# Exploring a minibinder interface with a RimI-like acetylase

The target, a ribosomal protein S18 acetylase RimI-like enzyme from Paenibacillus: MIKLVHMDESAFQFFLGQATRDYAEDKIKAGAWDPEIAMKLSEEAITQSLPKGLNTDGAYLYSIVEISSDIQVGYIWFNVSEGRGGREAFIYDFYIFEPYQSKGYGKQAMIALDEEAREMNVTRIGLHVFGQNNRAFELYKKMGYTVTDITMSKDL

The starting design, an 85-residue minibinder: MNEKVERAKELLVKKYEVSDKFSSQVFDDKIRLIHNDKNAKLSAHEPLRLDYYPEDGFFDLFLFAGGISFKQSLKGLKKLEEKLK

Structure prediction before any mutation:
């Protein structure tokens, strides 16, 4: 059993460090960013989305905590705003730490998110999943998400 | 192209320092701009996507980067300009 707990400042700093490094590394690996400036570019991109950190309007940053052990097993970051169909949420980042993967925590976290979203009067939750992430895609389908867009490419 | 979409494109070019090479797609209920110029400094390999819904005036702005997917829903050009300043 897990619960969603608002990140404290320590959890937030851990999240930021991880997200910044992962983003910079992915951009370097893709050949998009010069390694000399990648960390700076990554920090700027994340800061644009969290200008007031944990206090950013519409931003919800939760630790995913296993109740019996009080161990954090992951985190979830989503945004809530007024969209075309009313109040909606969009998942920006969702991660179960590697040692805790494949133990059903991802499913439990999605169920808990649904409950939080309903209490916020959210009527729609959206997300984007990268095409190589089959495990996440299958989880989201199981949780009732339907595909809205697919982007594909082919090199010639 | 729709005047509001052209203005939105100008704002995105300035904010994210990207080329003006956007693909556009027209759907029944929206106009989509996609930027995937791999030479762009901040988003060469990540799509910058904007959906504009003429009927209700909403923009949905997406930025997909490094395993993180951002979305902002903004009603009208004024809200979009404020977000992109």
């Amino acid at each position: 059993m897990i619960k969603l707990v608002h990140m404290d400042e320590s959890a937030f700093q851990f999240f930021l460090g991880q997200a910044t490094r992962d983003y910079a590394e992915d951009k370097i690996k893709a050949g998009a960013w010069d390694p000399e400036i990648a960390m700076k570019l990554s920090e700027e991109a994340i800061t644009q989305s969290l200008p007031k950190g944990l206090n950013t309007d519409g931003a919800y940053l939760y630790s995913i905590v296993e109740i019996s052990s009080d161990i954090q097993v992951g985190y979830i970051w989503f945004n809530v705003s007024e969209g075309r169909g009313g109040r909606e949420a969009f998942i920006y980042d969702f991660y179960i730490f590697e040692p805790y993967q494949s133990k059903g925590y991802g499913k439990q976290a999605m169920i808990a998110l649904d409950e939080e979203a309903r209490e916020m009067n959210v009527t729609r939750i959206g997300l984007h999943v990268f095409g190589q992430n089959n495990r996440a895609f299958e989880l989201y389908k199981k949780m009732g998400y339907t595909v809205t867009d697919i982007t594909m490419s082919k090199d010639l | 192209m729709n005047e509001k979409v052209e203005r939105a494109k100008e704002l995105l070019v300035k904010k994210y320092e990207v080329s003006d090479k956007f693909s556009s797609q027209v759907f029944d209920d929206k106009i989509r701009l996609i930027h995937n110029d791999k030479n762009a400094k901040l988003s060469a390999h990540e799509p910058l996507r904007l959906d504009y819904y003429p009927e209700d005036g909403f923009f949905d702005l997406f930025l997909f980067a490094g395993g993180i997917s951002f979305k902002q829903s903004l009603k009208g050009l004024k809200k979009l300009e404020e977000k992109l300043k």

The site centers on target strands carrying Trp77, Glu88, Phe90, Tyr92, Asp93 and flanked by helices and loops. Binder strand 5 lies along it, with Ser69 hydrogen-bonded backbone to backbone with target Tyr92. Binder strand 4 reaches target Tyr23, Arg84, Phe90 and His128.

All structures and binding effects here are inferred by computation, and none is an experimental observation. Each candidate carries changes to the incumbent, the best design so far, and is compared with it.

## Candidate 1

Q: What does p.Ile68Tyr + p.Gln72Leu do to the binder?

A: Predicted binding is much weaker, and the starting design stays. In strand 5, binder Ile68 packs against target Trp77, Tyr92 and Asp93, while Gln72 only grazes Tyr92. The candidate cannot be placed reliably, so its new contacts are unknown. A long, rigid tyrosine may not fit where the compact isoleucine sits.

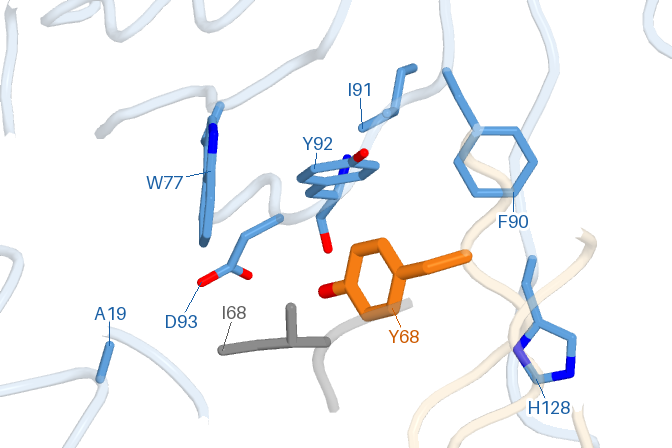
p.Ile68Tyr laid onto the earlier pose near target Trp77, Tyr92 and Asp93, with the old side chain gray, the new one orange and target residues blue. Here and below, any dashes link polar atoms that lie close in one sampled model; some don't hold up in repeat predictions, and the text doesn't count them.

## Candidate 2

Q: How does p.Ile68Ser + p.Ser69Asp + p.Lys71Ile fare?

A: Predicted affinity falls sharply, with no dependable pose. Serine offers little of Ile68's nonpolar surface, and aspartate puts a charge where binder Ser69 hydrogen-bonds to target His128. Isoleucine cannot reproduce binder Lys71's salt bridge to target Glu88. Any of these strand 5 changes could be responsible.

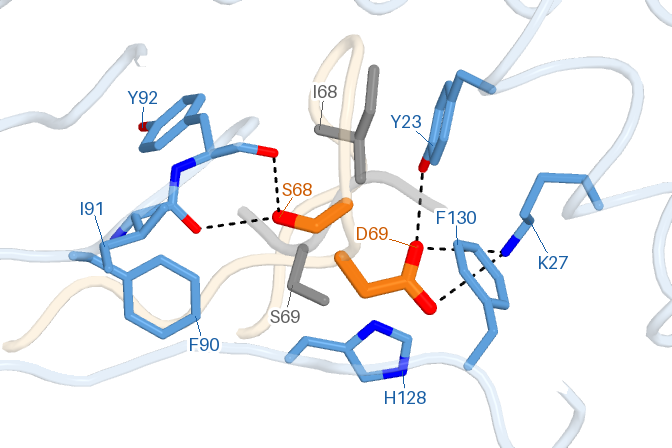
p.Ile68Ser + p.Ser69Asp near target Phe90, Tyr92 and His128.

## Candidate 3

Q: What follows from p.Lys41Leu + p.Leu42Ile + p.Phe58Lys?

A: The modelled interface deteriorates badly, leaving the binder's position uncertain. Binder loop residues Lys41 and Leu42 only brush target Trp33 and Leu41, but Phe58, in strand 4, rests against target Gly83 and Arg84. Trading its ring for a positive charge beside an arginine is a plausible cause.

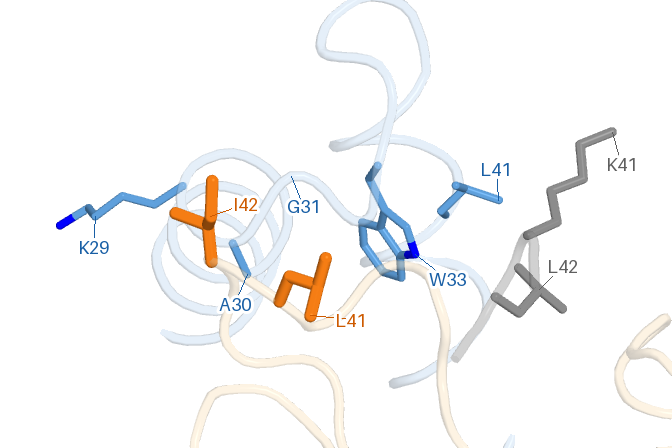
p.Lys41Leu + p.Leu42Ile laid onto the earlier pose near target Trp33 and Leu41.

## Candidate 4

Q: What is the effect of p.Leu42Phe + p.Phe64Arg?

A: The pair is expected to reduce affinity greatly, and no convincing complex forms in the model. Binder Leu42 is peripheral, whereas Phe64, in strand 4, packs against target His128. A flexible, charged arginine may replace that ring poorly, though extra bulk at 42 could also matter.

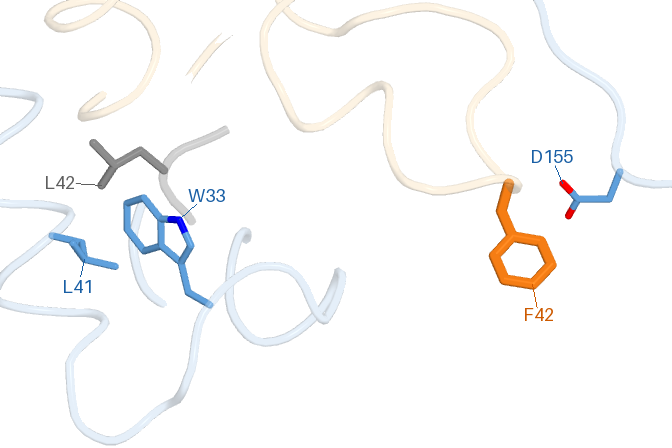
p.Leu42Phe laid onto the earlier pose near target Trp33 and Leu41.

## Candidate 5

Q: How does p.Tyr53Gln + p.Ala65Lys + p.Ile68Asn compare with the incumbent?

A: Predicted binding is far weaker, and the pose is unresolved. In the incumbent, binder Tyr53 (strand 3) lies against target Arg84, Ala65 (strand 4) against Tyr23, and Ile68 against Trp77 and Tyr92. Each packing residue becomes more polar, and lysine is also far longer than alanine, so several fits may suffer together.

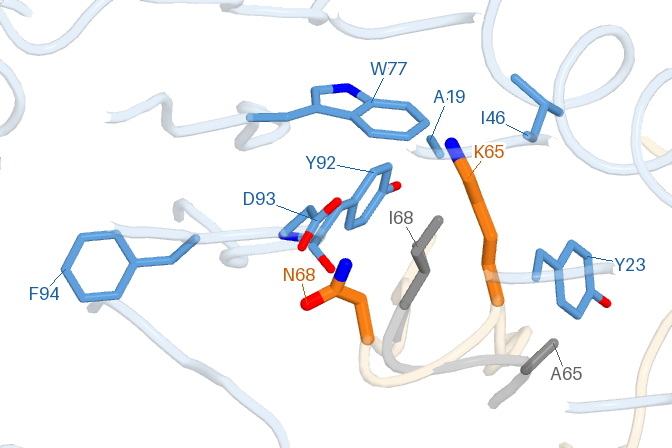
p.Ala65Lys + p.Ile68Asn laid onto the earlier pose near target Tyr23, Trp77 and Tyr92.

## Candidate 6

Q: What happens with p.Lys15Asp + p.Gly67Leu + p.Gln72Asn?

A: Predicted affinity drops steeply, and no pose is trustworthy. The original binder residues make only glancing contact: Lys15 in helix 1 with target Gln48, loop residue Gly67 with Asp26 and Phe130, and Gln72 with Tyr92. These contacts do not explain the loss, although leucine might strain a backbone shape that glycine allows.

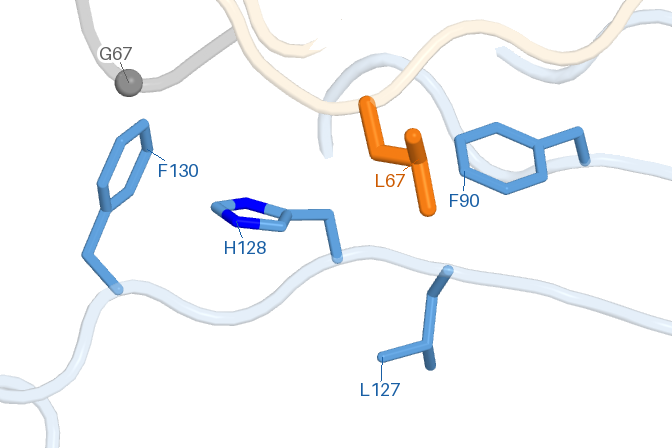
p.Gly67Leu laid onto the earlier pose near target His128 and Phe130.

## Candidate 7

Q: Where does p.His45Tyr + p.Asp56Thr + p.Phe58Ile lead?

A: The modelled interface deteriorates severely, with no reliable placement. Binder His45, in a loop, has no stable contact to lose. Asp56 and Phe58, however, both engage target Arg84. Threonine removes the charge needed for Asp56's salt bridge, and isoleucine removes a flat ring, which together may loosen this edge of the interface.

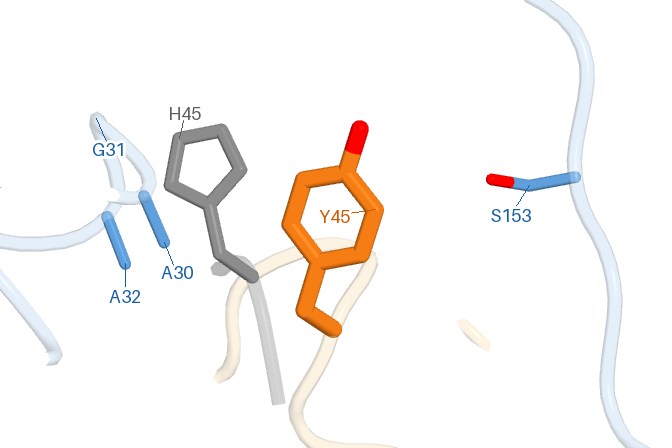
p.His45Tyr with target Ala30, Gly31 and Ala32.

## Candidate 8

Q: What comes of p.Arg49Lys + p.Phe70Pro + p.Lys71Arg?

A: Predicted binding is much weaker, and the binder's location is unclear. The changes at binder 49, which skims target Asp149, and 71, which pairs with Glu88, preserve charge. Proline is the likelier culprit: it removes the Phe70 ring from target Ser49, Trp77 and Tyr92 and, lacking a backbone NH, tends to disrupt strands.

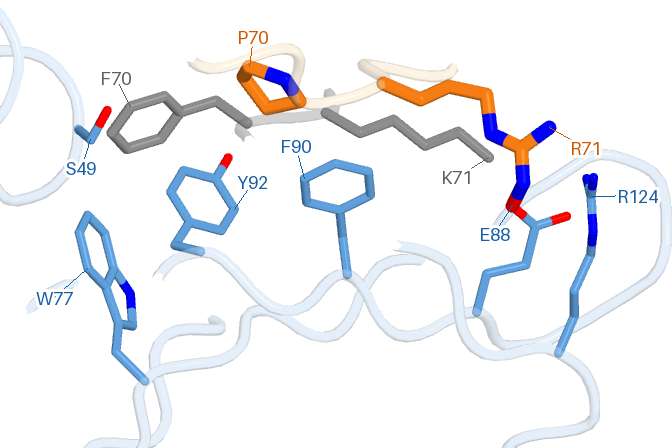
p.Phe70Pro + p.Lys71Arg near target Trp77, Glu88, Phe90 and Tyr92.

## Candidate 9

Q: How does the binder respond to p.Glu46Asp + p.Ser73Lys?

A: Predicted affinity falls a long way, and the model finds no secure pose. Binder Glu46, in strand 3, is only marginally in contact with target Lys27, while Ser73, in strand 5, hydrogen-bonds to Glu88. Lysine could complement that glutamate in principle, but may be too long here or repelled by nearby target Arg84.

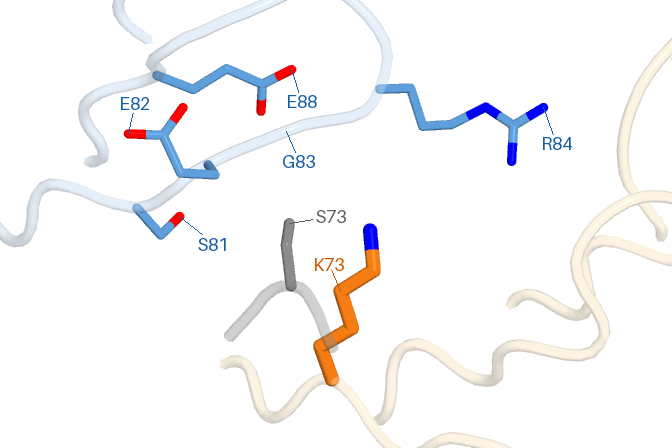
p.Ser73Lys near target Glu82, Arg84 and Glu88.

## Candidate 10

Q: What does p.Tyr16Ala + p.Leu42Val do?

A: These changes are expected to reduce affinity substantially, and the pose becomes uncertain. Binder Tyr16 just reaches target Gln48, and Leu42 skims Lys27, Trp33 and Leu41. Such light contacts leave the result unexplained; removing a large ring from helix 1 might instead disturb the binder's own fold.

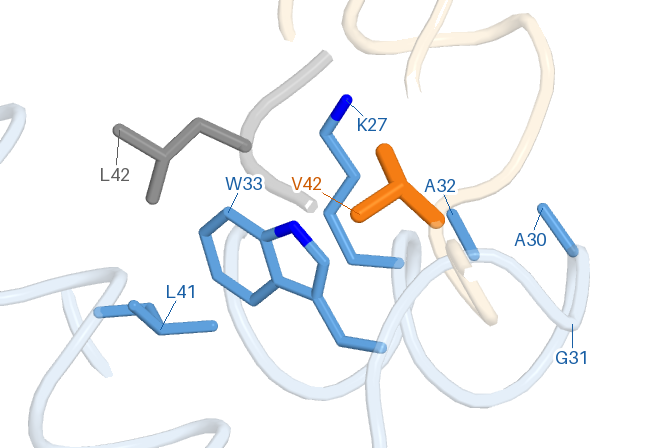
p.Leu42Val laid onto the earlier pose near target Lys27, Trp33 and Leu41.

## Candidate 11

Q: What results from p.Arg32Met + p.Lys41Met + p.Phe64Leu?

A: The modelled interface deteriorates markedly, with no credible pose, so the starting design is still the incumbent. Methionine cannot keep the salt bridge from binder Arg32, in strand 2, to target Asp149. Binder Lys41 is marginal, but leucine also removes the ring facing target His128. As with candidate 4, aromatic character at 64 may matter.

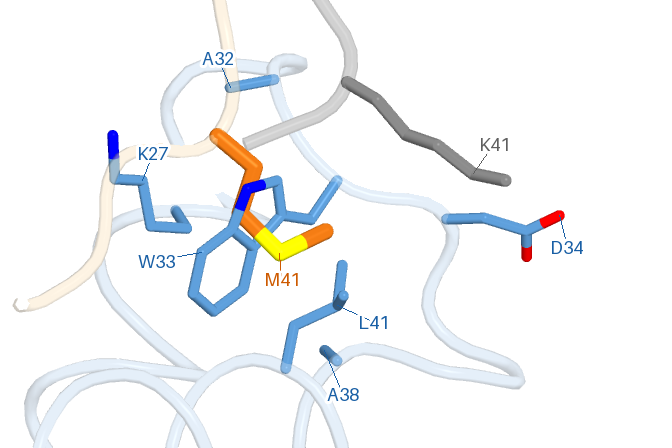
p.Lys41Met laid onto the earlier pose near target Ala32, Trp33 and Leu41.

## Candidate 12

Q: How does p.Ala44Leu + p.His45Phe + p.Phe58Trp fare?

A: Predicted binding is much stronger, and this becomes the incumbent. Binder loop residues Ala44 and His45 have no lasting target contact, whereas Leu44 packs against target Ala45 and makes a backbone hydrogen bond with Tyr23. Binder Phe45 lightly touches target Tyr23, Ala45, Gln48 and Ser49. Trp58 keeps the packing on target Gly83 and Arg84 and extends it to Glu82. Larger nonpolar surfaces plausibly help in both regions, but their shares cannot be separated.

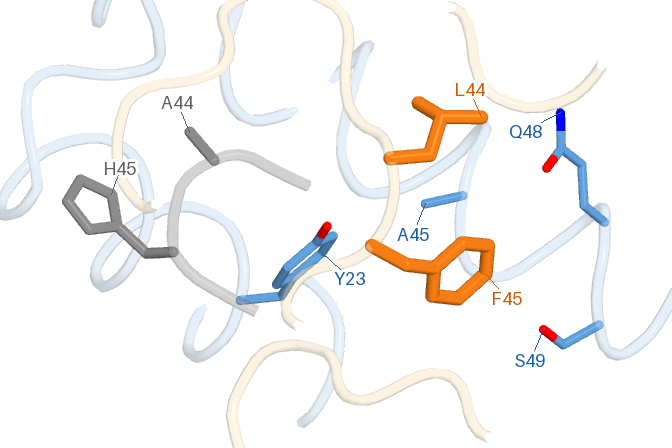
p.Ala44Leu + p.His45Phe near target Tyr23, Ala45, Gln48 and Ser49, with the old binder laid onto the new pose.

## Candidate 13

Q: What follows from p.Asn39Asp + p.Leu42Asn + p.Ser43Ala?

A: Predicted affinity falls heavily, no firm pose emerges, and candidate 12 stays. In this binder loop, Asn39 grazes target Ala30, Leu42 has no persistent contact, and Ser43 brushes Tyr23, Lys27 and Trp33. The contacts offer no clear explanation; the added charge or an altered loop shape are possibilities.

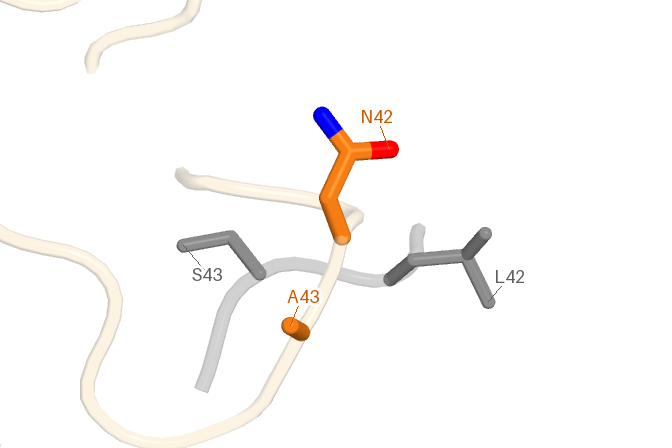
p.Leu42Asn + p.Ser43Ala, with no target residue close enough to be drawn.

## Candidate 14

Q: What is the effect of p.Glu46Asp + p.Gly67Asn?

A: The modelled interface improves, and both changes are carried forward. Binder Glu46 forms a salt bridge with target Lys27 in candidate 12, but the shorter Asp46 only grazes it. Binder Asn67, like the glycine, lightly touches target Tyr92, Asp93 and Phe130.

The gains lie elsewhere: binder Ser43 makes a backbone hydrogen bond with target Trp33, Phe45 packs against Gln48, and Ile68 against Ile46. This suggests a subtle reseating. Asparagine also tolerates glycine-like backbone angles better than the leucine of candidate 6.

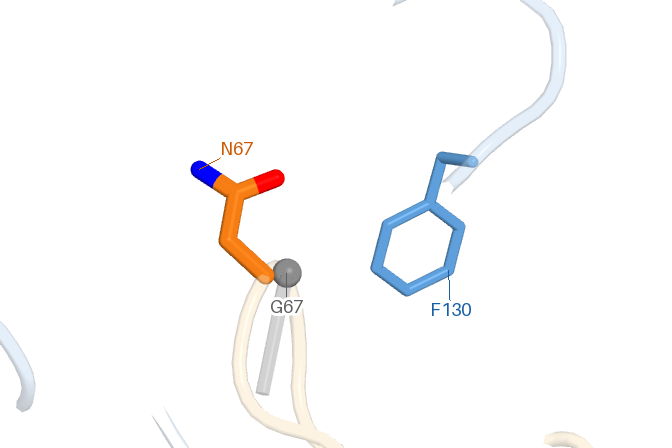
p.Gly67Asn near target Phe130.

## Candidate 15

Q: What happens with p.Leu42Asn + p.Ser43Ala + p.Leu74Phe?

A: Predicted affinity rises, making this the incumbent. Where binder Leu42 only skims the target, Asn42 packs against target Leu41 and bonds backbone to backbone with Ala32. Binder Ala43 keeps the backbone hydrogen bond to Trp33, which evidently needs no serine hydroxyl. Neither residue at binder 74, in strand 5, steadily contacts the target.

The same changes at 42 and 43 appear in candidate 13. The opposite outcome may reflect its Asp39, the addition of Phe74 here, or the changes inherited from candidate 14.

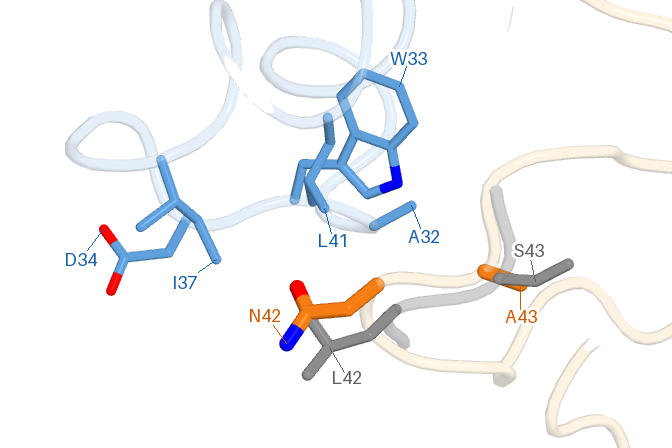
p.Leu42Asn + p.Ser43Ala near target Ala32, Trp33 and Leu41.

## Candidate 16

Q: How does p.Asn42Glu + p.Phe45Leu + p.Phe70Leu compare with the incumbent?

A: Predicted binding is weaker, so candidate 15 stays. Binder Leu70 retains target Ser49 and Tyr92 but loses Phe70's packing against Ile46 and Trp77, suggesting that it underfills this aromatic patch. Binder Leu45 still meets target Ala45 and Gln48.

Binder Glu42 packs against target Ala32 and makes a backbone hydrogen bond with Trp33, replacing Asn42's contacts. Binder Lys41 and Ala43 gain backbone hydrogen bonds with target Lys27, but Ala43 loses its bond to Trp33, and binder Lys30 loses a salt bridge to target Asp149. The cost may be shared.

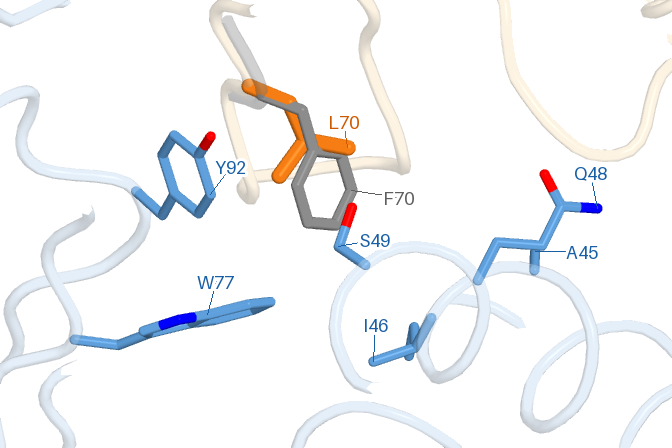
p.Phe70Leu near target Ile46, Ser49, Trp77 and Tyr92.

## Candidate 17

Q: What comes of p.Lys30Met + p.Ala40Asp + p.Ser73Ala?

A: This combination is expected to reduce affinity sharply, and its pose is unreliable. Methionine removes the charge with which binder Lys30, in a loop, pairs with target Asp149, a plausible cause. Binder Ala40 only brushes target Ala32, and Ser73 now merely grazes Glu82 and Gly83, though neither change can be cleared.

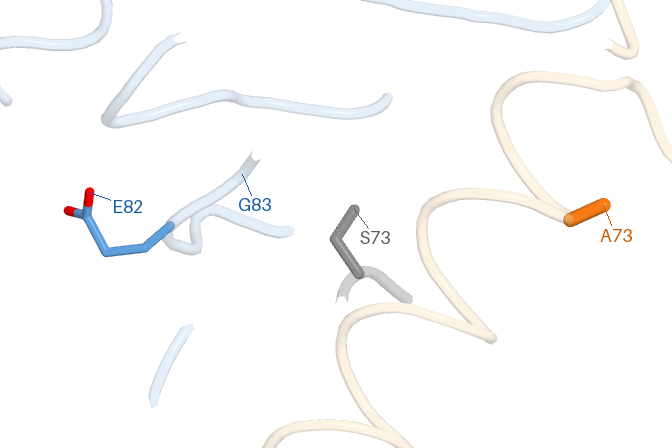
p.Ser73Ala laid onto the earlier pose near target Glu82 and Gly83.

## Candidate 18

Q: Where does p.Phe62Trp + p.Ser73Met lead?

A: The modelled interface deteriorates greatly, and the binder cannot be placed with confidence. Binder Phe62, in strand 4, packs against target Phe90, where tryptophan may be too large. Methionine also adds bulk at the lightly contacting binder position 73. Lysine, alanine and methionine there all accompany large predicted losses, but never as lone changes.

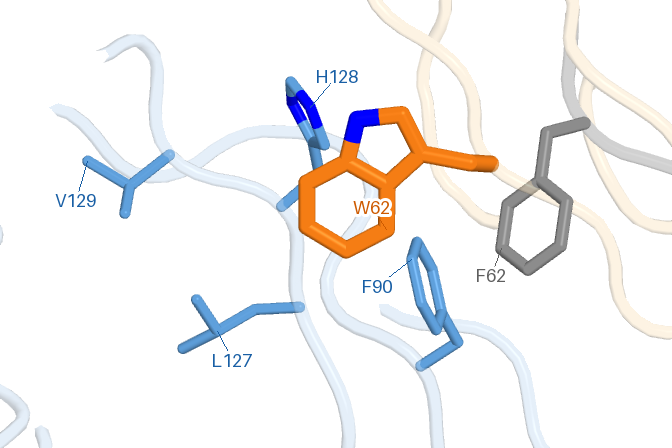
p.Phe62Trp laid onto the earlier pose near target Phe90 and His128.

## The resulting design

The best design overall is candidate 15: MNEKVERAKELLVKKYEVSDKFSSQVFDDKIRLIHNDKNAKNALFDPLRLDYYPEDGWFDLFLFAGNISFKQSFKGLKKLEEKLK

It carries p.Leu42Asn + p.Ser43Ala + p.Ala44Leu + p.His45Phe + p.Glu46Asp + p.Phe58Trp + p.Gly67Asn + p.Leu74Phe. Its interface is confidently modelled, and predicted binding is far stronger than at the start.

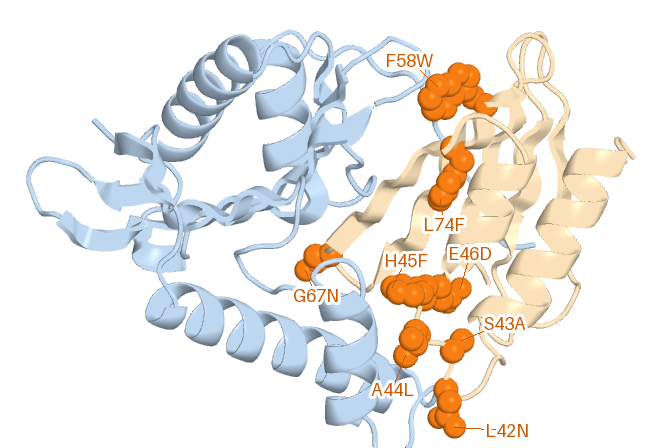
The whole final complex, with the target pale blue, the binder pale orange and side chains that differ from the start as orange spheres.

## What this target wants from a binder

The predictions favor an intact strand 5 backbone, with binder Ser69 bonded to target Tyr92. Around it, they favor a compact hydrophobic Ile68 and an aromatic Phe70 against target Ile46, Trp77 and Tyr92, and Lys71 paired with Glu88. In strand 4, they favor phenylalanines at 62 and 64 against target Phe90 and His128, and a small Ala65 against Tyr23.

At the edges, the preferred design surrounds target Arg84 with binder Tyr53, an acidic Asp56 and a broad ring at 58, and meets target Asp149 with basic residues at 30 and 32. Binder Asn42 and Ala43 make backbone hydrogen bonds with target Ala32 and Trp33, while nonpolar Leu44 and Phe45 cover the helix bearing target Ala45 and Gln48.

The predictions disfavor proline in strand 5, polar or bulky replacements at 68, loss of the rings at 58, 64 and 70, extra bulk at 62, replacement of Ser73, and removal of the charges facing target Arg84, Glu88 and Asp149. Because every candidate combines changes, each preference for a single position remains an inference.